Side-chain choices for a minibinder against a bacterial repressor

A tyrosine projecting from a helix is the landmark of this site, with an arginine next door and small serines around it. The target is a transcriptional repressor from Actinomycetota, and the binder is an 89-residue minibinder. Every structure here, like every gain, loss or tie, comes from computation rather than measurement.

Target sequence: MSCARPPRTGGSSTVAAGAGTTDLHRQVDERLRARDQRYTESRRQIVDALAANSGPVTLPTLLASAPSLAQSSAYRNLSVLEEAGIVRRLVHGADHAFYELAEDLTGHHHHLVCERCGSVQDFTLGARVEQSLDEAIDDLVRAKGFAARHHAIDIFGLCADCS

Starting binder: SAVEKILAAVKKELEEEIKKNGKKPKRGMGEDDFYYQLYKLIKKVAKKEKGDNVSEKELDEIMEEAMKYGEKNPELKEELKYLVRLVVN

The two are predicted to dock like this:
């Protein structure tokens, strides 16, 4: 008889079983179906590639991660995914646009933007800091009658390669 | 020549939008961003010309040919990049 201890709860099991990935694909499928779109293999490959990368990626990086995806159809598929709220497209005057999964699929995070090369890096703030920021934003927008949905902090400067 | 007709229609659409709005270009536009915006304009023009029956396969073929055509016709590609920058940026 194994010790009567239950297996680890939640987080480890979720990560090990791929429950977060399964939930991701379910949410994506639901959003696409809501727009009368299919969750095709090409779109799944894009979502998988974005989920596997830490931070936003350029189209060349995305195509390298999904070698069966033709470049011409990638623009159509990314457009469909963006319109369905699955993918965000980040453009800050760089040579390339960057793509990432939408914040409500992956968690709230912010960006460091290089003004020279246009590179974009993710960063997060601590939960306490985020709560304080949310409260300040709520106070500000409530008086103005603005219905805030989310916020993003873009910090502009020079990356290590450009400084 | 179907690609040429689509690209000419895209150019005309961009020129009309610029006349109406007097937009100024924002900071640069990378090639991937240009192609993304070009795809959206091709889709819009194709639907105007052929209605809602334009298939995804047709759009992919037009986009692929437009990319090849731009490689062979760099002056047109740069002209389209300029016009797209004025409209979307």
């Amino acid at each position: 008889m194994s010790c009567a201890r239950p297996p680890r709860t939640g987080g480890s099991s979720t990560v090990a079983a791929g429950a977060g990935t399964t939930d991701l694909h379910r949410q994506v499928d639901e959003r696409l179906r809501a727009r009368d779109q299919r969750y095709t293999e090409s779109r799944r490959q894009i979502v998988d590639a974005l989920a596997a990368n830490s931070g936003p990626v350029t189209l060349p990086t995305l195509l390298a991660s999904a070698p069966s995806l033709a470049q011409s159809s990638a623009y159509r598929n990314l457009s469909v995914l963006e319109e369905a709220g699955i993918v965000r497209r980040l453009v800050h005057g760089a040579d390339h646009a960057f793509y990432e999964l939408a914040e409500d699929l992956t968690g709230h995070h912010h960006h460091l933007v290089c003004e020279r090369c246009g590179s974009v890096q993710d960063f997060t703030l601590g939960a306490r800091v985020e709560q304080s920021l949310d409260e300040a934003i709520d106070d500000l927008v409530r008086a103005k009658g603005f219905a805030a949905r989310h916020h993003a902090i873009d910090i502009f400067g020079l990356c290590a390669d450009c400084s | 020549s179907a690609v040429e007709k689509i690209l000419a229609a895209v150019k005309k659409e961009l020129e009309e939008e610029i006349k109406k709005n007097g937009k100024k270009p924002k900071r640069g536009m990378g090639e991937d961003d240009f192609y993304y915006q070009l795809y959206k304009l091709i889709k819009k023009v194709a639907k105007k010309e052929k209605g809602d029956n334009v298939s995804e396969k047709e759009l992919d073929e037009i986009m692929e040919e437009a990319m090849k055509y731009g490689e062979k016709n760099p002056e047109l590609k740069e002209e389209l990049k300029y016009l797209v920058r004025l409209v979307v940026n």

That landmark is target Tyr75. At the start it is contacted by Tyr35, Tyr36 and Tyr39 from the binder's second helix, and by Met63 and Met67 from its third. All edits are to the binder, each made on the running best, which is initially this design.

The first mutant is Glu56Lys+Glu64Val, and its predicted engagement of the target wanes sharply. On helix 3, Glu56 forms salt bridges with target Arg43 and Arg76, while Glu64 only grazes target Ser72. The mutant has no reliable placement. A lysine facing two arginines is the likely problem, though the valine cannot be cleared.

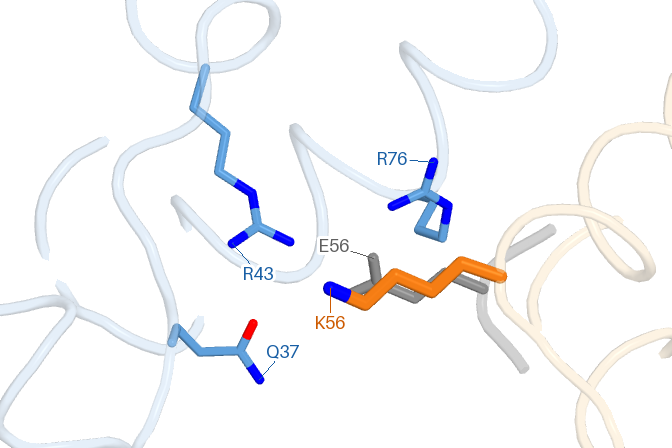
Glu56Lys near target Gln37, Arg43 and Arg76, with the old side chain gray, the new one orange and target residues blue. Throughout, dashed lines are the polar contacts of just the one model drawn; a bond that most other predictions lack is treated as absent in the text.

With Tyr35Gly+Met63Tyr in place, predicted binding falls steeply. Both original residues rest against target Tyr75, and Met63 also meets target Ser72. No convincing complex emerges. Glycine removes packing and may loosen helix 2, while tyrosine may crowd the space a flexible methionine fills.

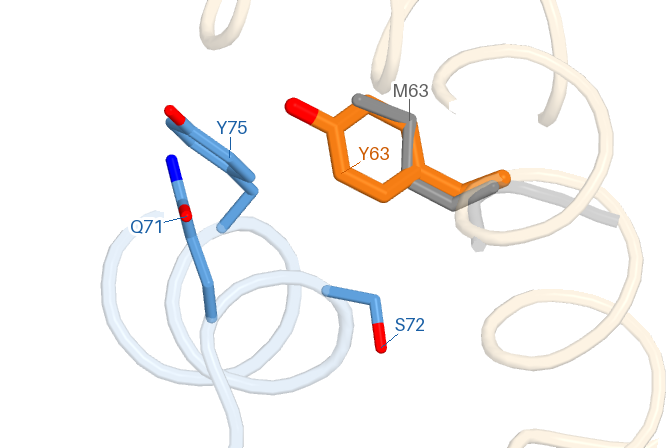
Met63Tyr overlaid on the earlier pose, with target Gln71, Ser72 and Tyr75.

The Met67Ser mutant, set against the running best, is predicted to be a much weaker binder. Met67 covers target Gln71, Ser72 and Tyr75. Serine is probably too short and polar to replace that cover, and the binder no longer settles into a clear position.

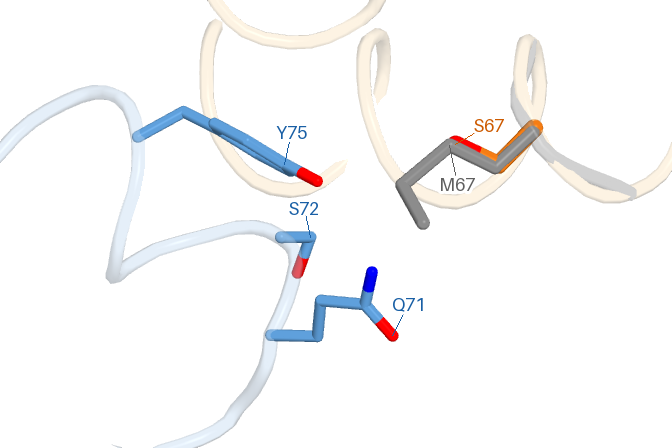
Met67Ser overlaid on the earlier pose, with target Gln71, Ser72 and Tyr75.

For Asp60Trp, modelled engagement drops heavily. Asp60, on helix 3, lies against target Ser73 and pairs with target Arg76. Tryptophan removes the charge and puts a large ring in a polar spot, either of which could explain why the docking becomes uncertain.

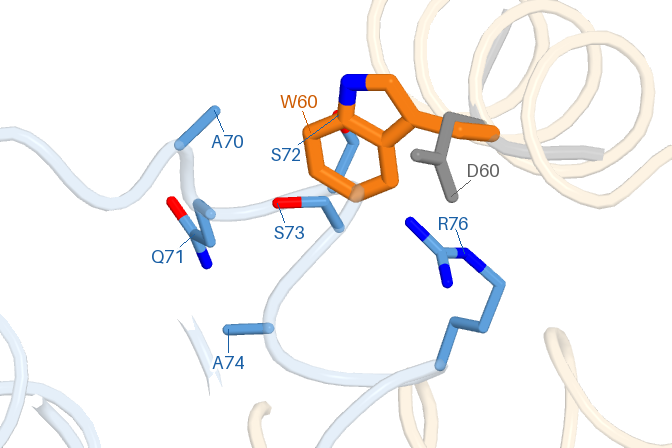
Asp60Trp overlaid on the earlier pose, near target Ser72, Ser73 and Arg76.

With Asp33Val, predicted binding stays about level. This helix 2 position gives up a salt bridge to target Arg89 for packing against target His96 and Ala97, and binder Glu64 moves onto target Ser72. The trade seems even, and the edit is not kept.

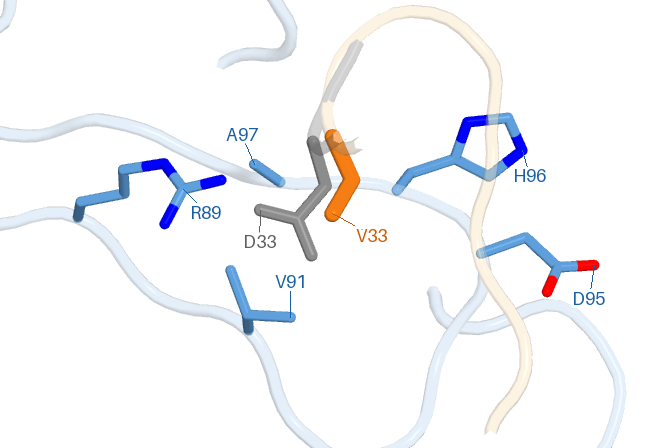
Asp33Val with target Arg89, His96 and Ala97.

Tyr36Ile+Tyr39Glu is computed to bind far more weakly than the running best. Between them, the tyrosines cover target Tyr75, Arg76, Leu78, Ser79 and Arg89, and Tyr36 hydrogen-bonds to target Glu82. Losing both rings probably strips away too much surface, and no dependable bound structure remains.

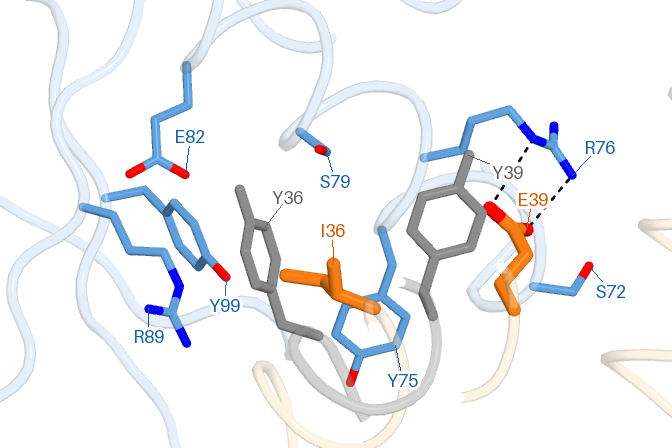
Tyr36Ile+Tyr39Glu with target Tyr75, Arg76, Ser79 and Glu82.

Predicted engagement by Tyr36Phe persists essentially unchanged, so the tyrosine stays. Phenylalanine keeps the ring's packing partners and still touches target Glu82, though without the hydrogen bond, while binder Lys40 gains a salt bridge to that glutamate. The hydroxyl looks dispensable, perhaps because the lysine compensates.

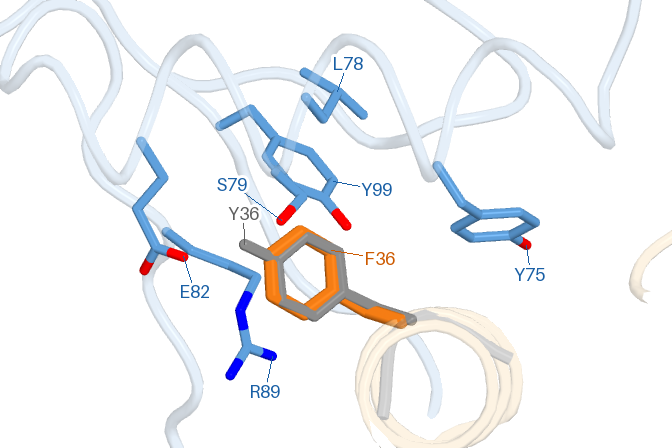
Tyr36Phe with target Tyr75, Leu78, Ser79, Glu82 and Arg89.

With Ile18Val+Asp33Asn in place, modelled binding holds roughly steady, and neither edit carries forward. Position 18, on helix 1, makes no lasting target contact either way. Asn33 turns the salt bridge with target Arg89 into a hydrogen bond. Like valine earlier, it suggests that position 33 needs no charge.

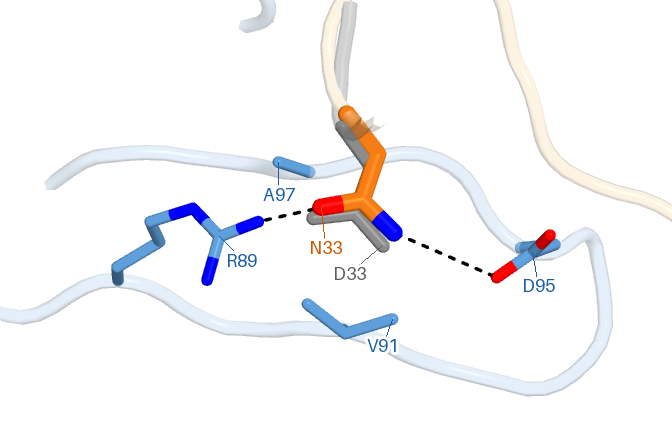
Asp33Asn with target Arg89, Val91, Asp95 and Ala97.

The Tyr36Arg mutant is a weaker predicted binder than the running best. Arginine could in principle pair with target Glu82, but there is no trustworthy complex to show it doing so. Since phenylalanine is tolerated, the likely costs are the missing ring and a positive charge near target Arg89.

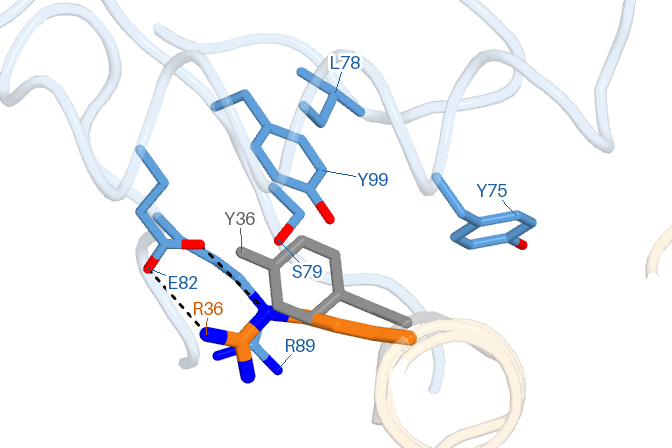
Tyr36Arg with target Tyr75, Leu78, Glu82 and Arg89.

For Arg27Lys+Tyr35His, computed engagement remains much the same, leaving the starting design as the running best. Loop position 27 has no consistent contact before or after. His35 still leans on target Tyr75 and adds a hydrogen bond to it, with no evident net benefit.

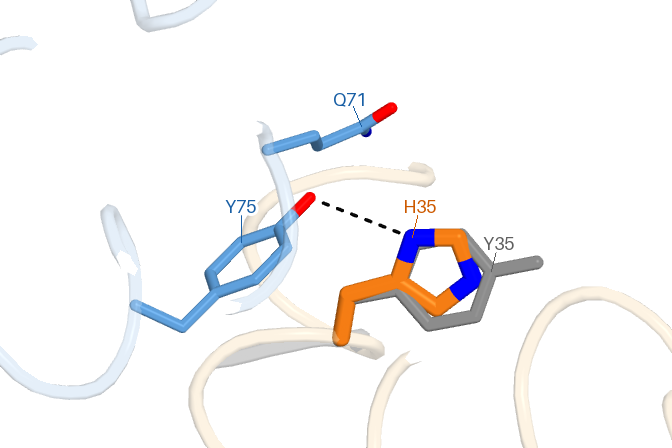
Tyr35His with target Gln71 and Tyr75.

With Tyr35Leu+Tyr39Met, predicted binding rises greatly, and this becomes the running best. Leu35 keeps contact with target Tyr75, and Met39 holds target Tyr75 and Arg76 but lets go of Ser79. The neighbours shift too: binder Asp32 moves from target Leu59 to Tyr75, binder Asp60 moves its packing from target Arg76 to Ser72, binder Leu59 reaches target Arg76, and binder Met63 leaves target Tyr75. Slimmer hydrophobic side chains may let the helices seat better, but neither edit can take the credit alone.

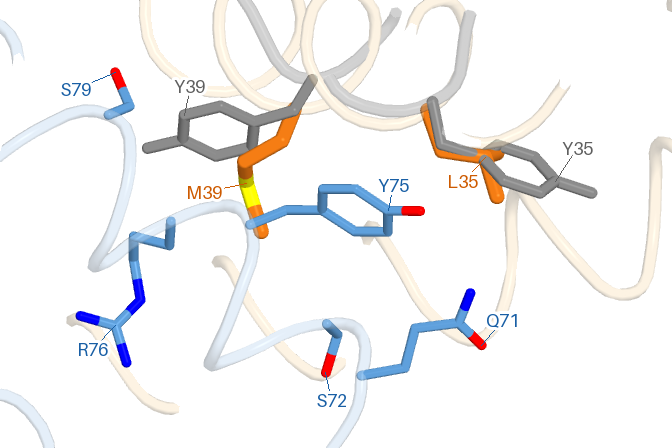
Tyr35Leu+Tyr39Met with target Gln71, Ser72, Tyr75, Arg76 and Ser79.

Asp32Ser+Met39Ile, set against this new running best, is expected to bind much more weakly. Asp32, on helix 2, touches target Tyr75 and His96 and hydrogen-bonds to the backbone of target Ala97. Serine may not reach as far, and branched isoleucine may fit poorly where methionine lies along target Tyr75 and Arg76. The mutant lacks a clear binding mode, so both remain guesses.

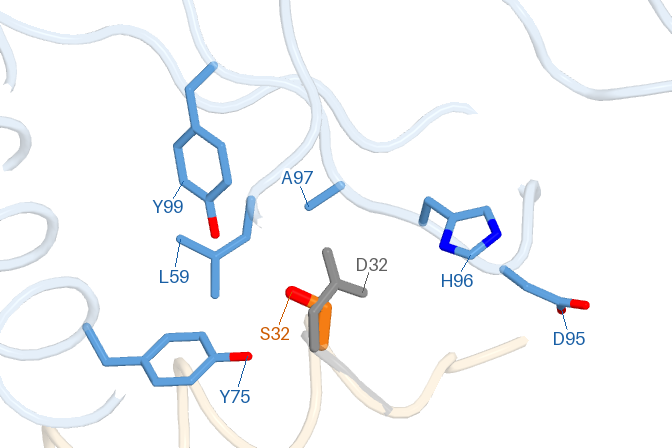
Asp32Ser overlaid on the earlier pose, with target Tyr75, His96 and Ala97.

Modelled engagement by Glu56Trp+Leu59Tyr declines severely, with no well-defined complex. Glu56 bridges target Arg43 and Arg76, and binder Leu59 rests on the latter. Two bulky aromatics remove the charge pairing and may also crowd that arginine.

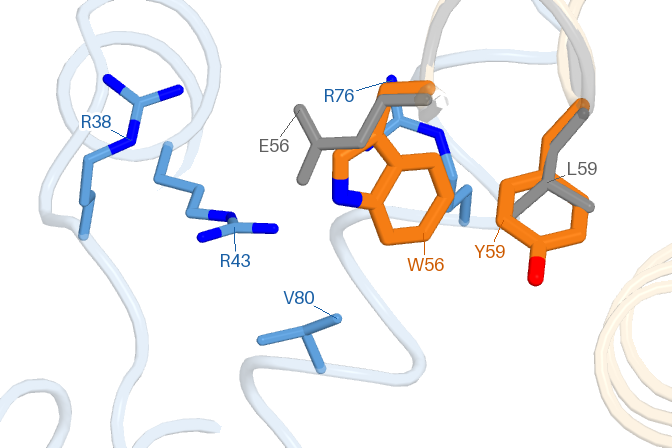
Glu56Trp+Leu59Tyr overlaid on the earlier pose, with target Arg38, Arg43, Arg76 and Val80.

With Glu56Trp+Glu64His in place, predicted binding falls a long way. The same salt bridges are forfeited, and Glu64, which by now hydrogen-bonds to target Ser72, is replaced as well. The binder's position is again unresolved. The shared tryptophan is suspect, although neither pair isolates it.

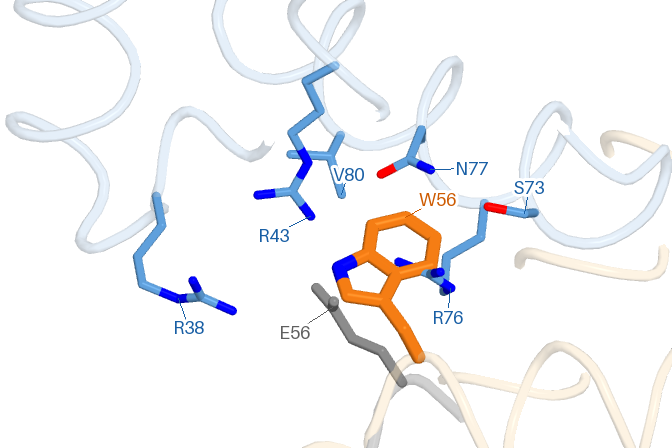
Glu56Trp overlaid on the earlier pose, near target Arg43, Ser73, Arg76 and Asn77.

The Asp32His mutant is predicted to be a far stronger binder than the running best, and takes its place. His32 nestles against target Leu59, Pro60 and Leu63 while hydrogen-bonding to target Gln71 and Tyr75, giving up the aspartate's contacts with target His96 and Ala97. Binder Asp33 takes over the Ala97 backbone bond, binder Tyr36 gains target Leu59 and a bond to the Ser79 backbone, and both release target Arg89. Histidine seems to suit a spot that is hydrophobic on one side and polar on the other.

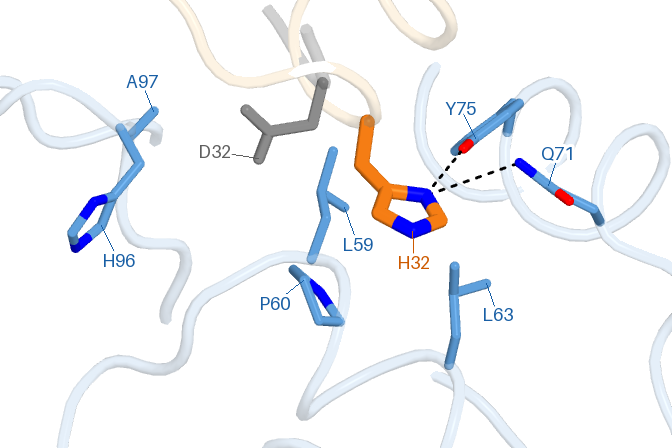
Asp32His with target Leu59, Pro60, Leu63, Gln71 and Tyr75.

For Glu56Trp alone, predicted engagement weakens greatly. Tryptophan still lies on target Arg76, but both salt bridges vanish. Binder Met39, Lys43 and Leu59 also lose contacts with target Ser72, Ser79 and Arg76, respectively. With the edit isolated, packing appears to be a poor substitute for negative charge here.

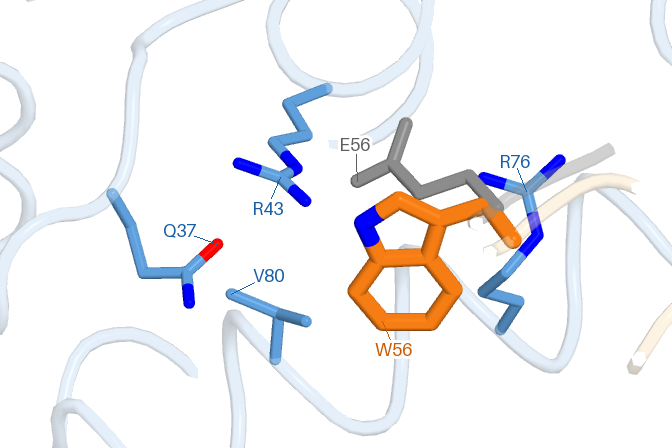
Glu56Trp with target Gln37, Arg43, Arg76 and Val80.

With His32Phe, predicted binding falls, and histidine is retained. Phenylalanine covers the same target Leu59, Pro60 and Leu63 but cannot hydrogen-bond to target Gln71 or Tyr75. That points to the ring nitrogens as part of histidine's advantage.

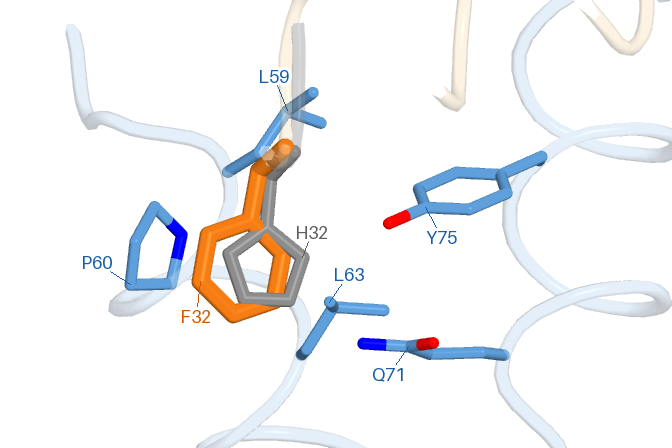
His32Phe with target Leu59, Pro60, Leu63, Gln71 and Tyr75.

The overall best design carries Asp32His+Tyr35Leu+Tyr39Met and is predicted to bind far better than the start, with a confidently modelled interface.

Final binder: SAVEKILAAVKKELEEEIKKNGKKPKRGMGEHDFLYQLMKLIKKVAKKEKGDNVSEKELDEIMEEAMKYGEKNPELKEELKYLVRLVVN

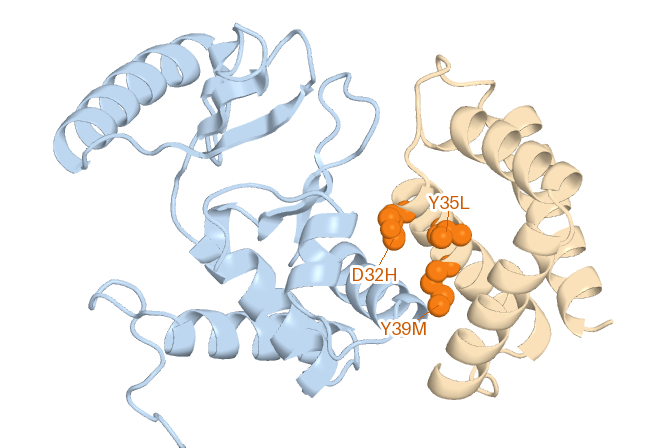
The final complex, with the target pale blue, the binder pale orange and side chains that differ from the start as orange spheres.

For this target, the predictions favor close hydrophobic packing around its Tyr75, flanked by polar anchors. On the binder, that means Leu35 and Met39 as a pair, an aromatic ring at 36, and histidine at 32 to pack and hydrogen-bond at once. They also favor acids at 56, facing target Arg43 and Arg76, and at 60, facing Arg76. Binder Met63 adds packing, and Lys40 and Lys43 pair with target Glu82 and Glu83, though none of these three is tested alone. In the starting design, position 33 tolerates valine or asparagine, whereas shortening Met67 to serine is costly, even though it is not among the final contacts. The other changes to avoid, by these predictions, are arginine at 36, a purely nonpolar ring at 32, tryptophan in place of either anchoring acid, and probably positive charge at 56.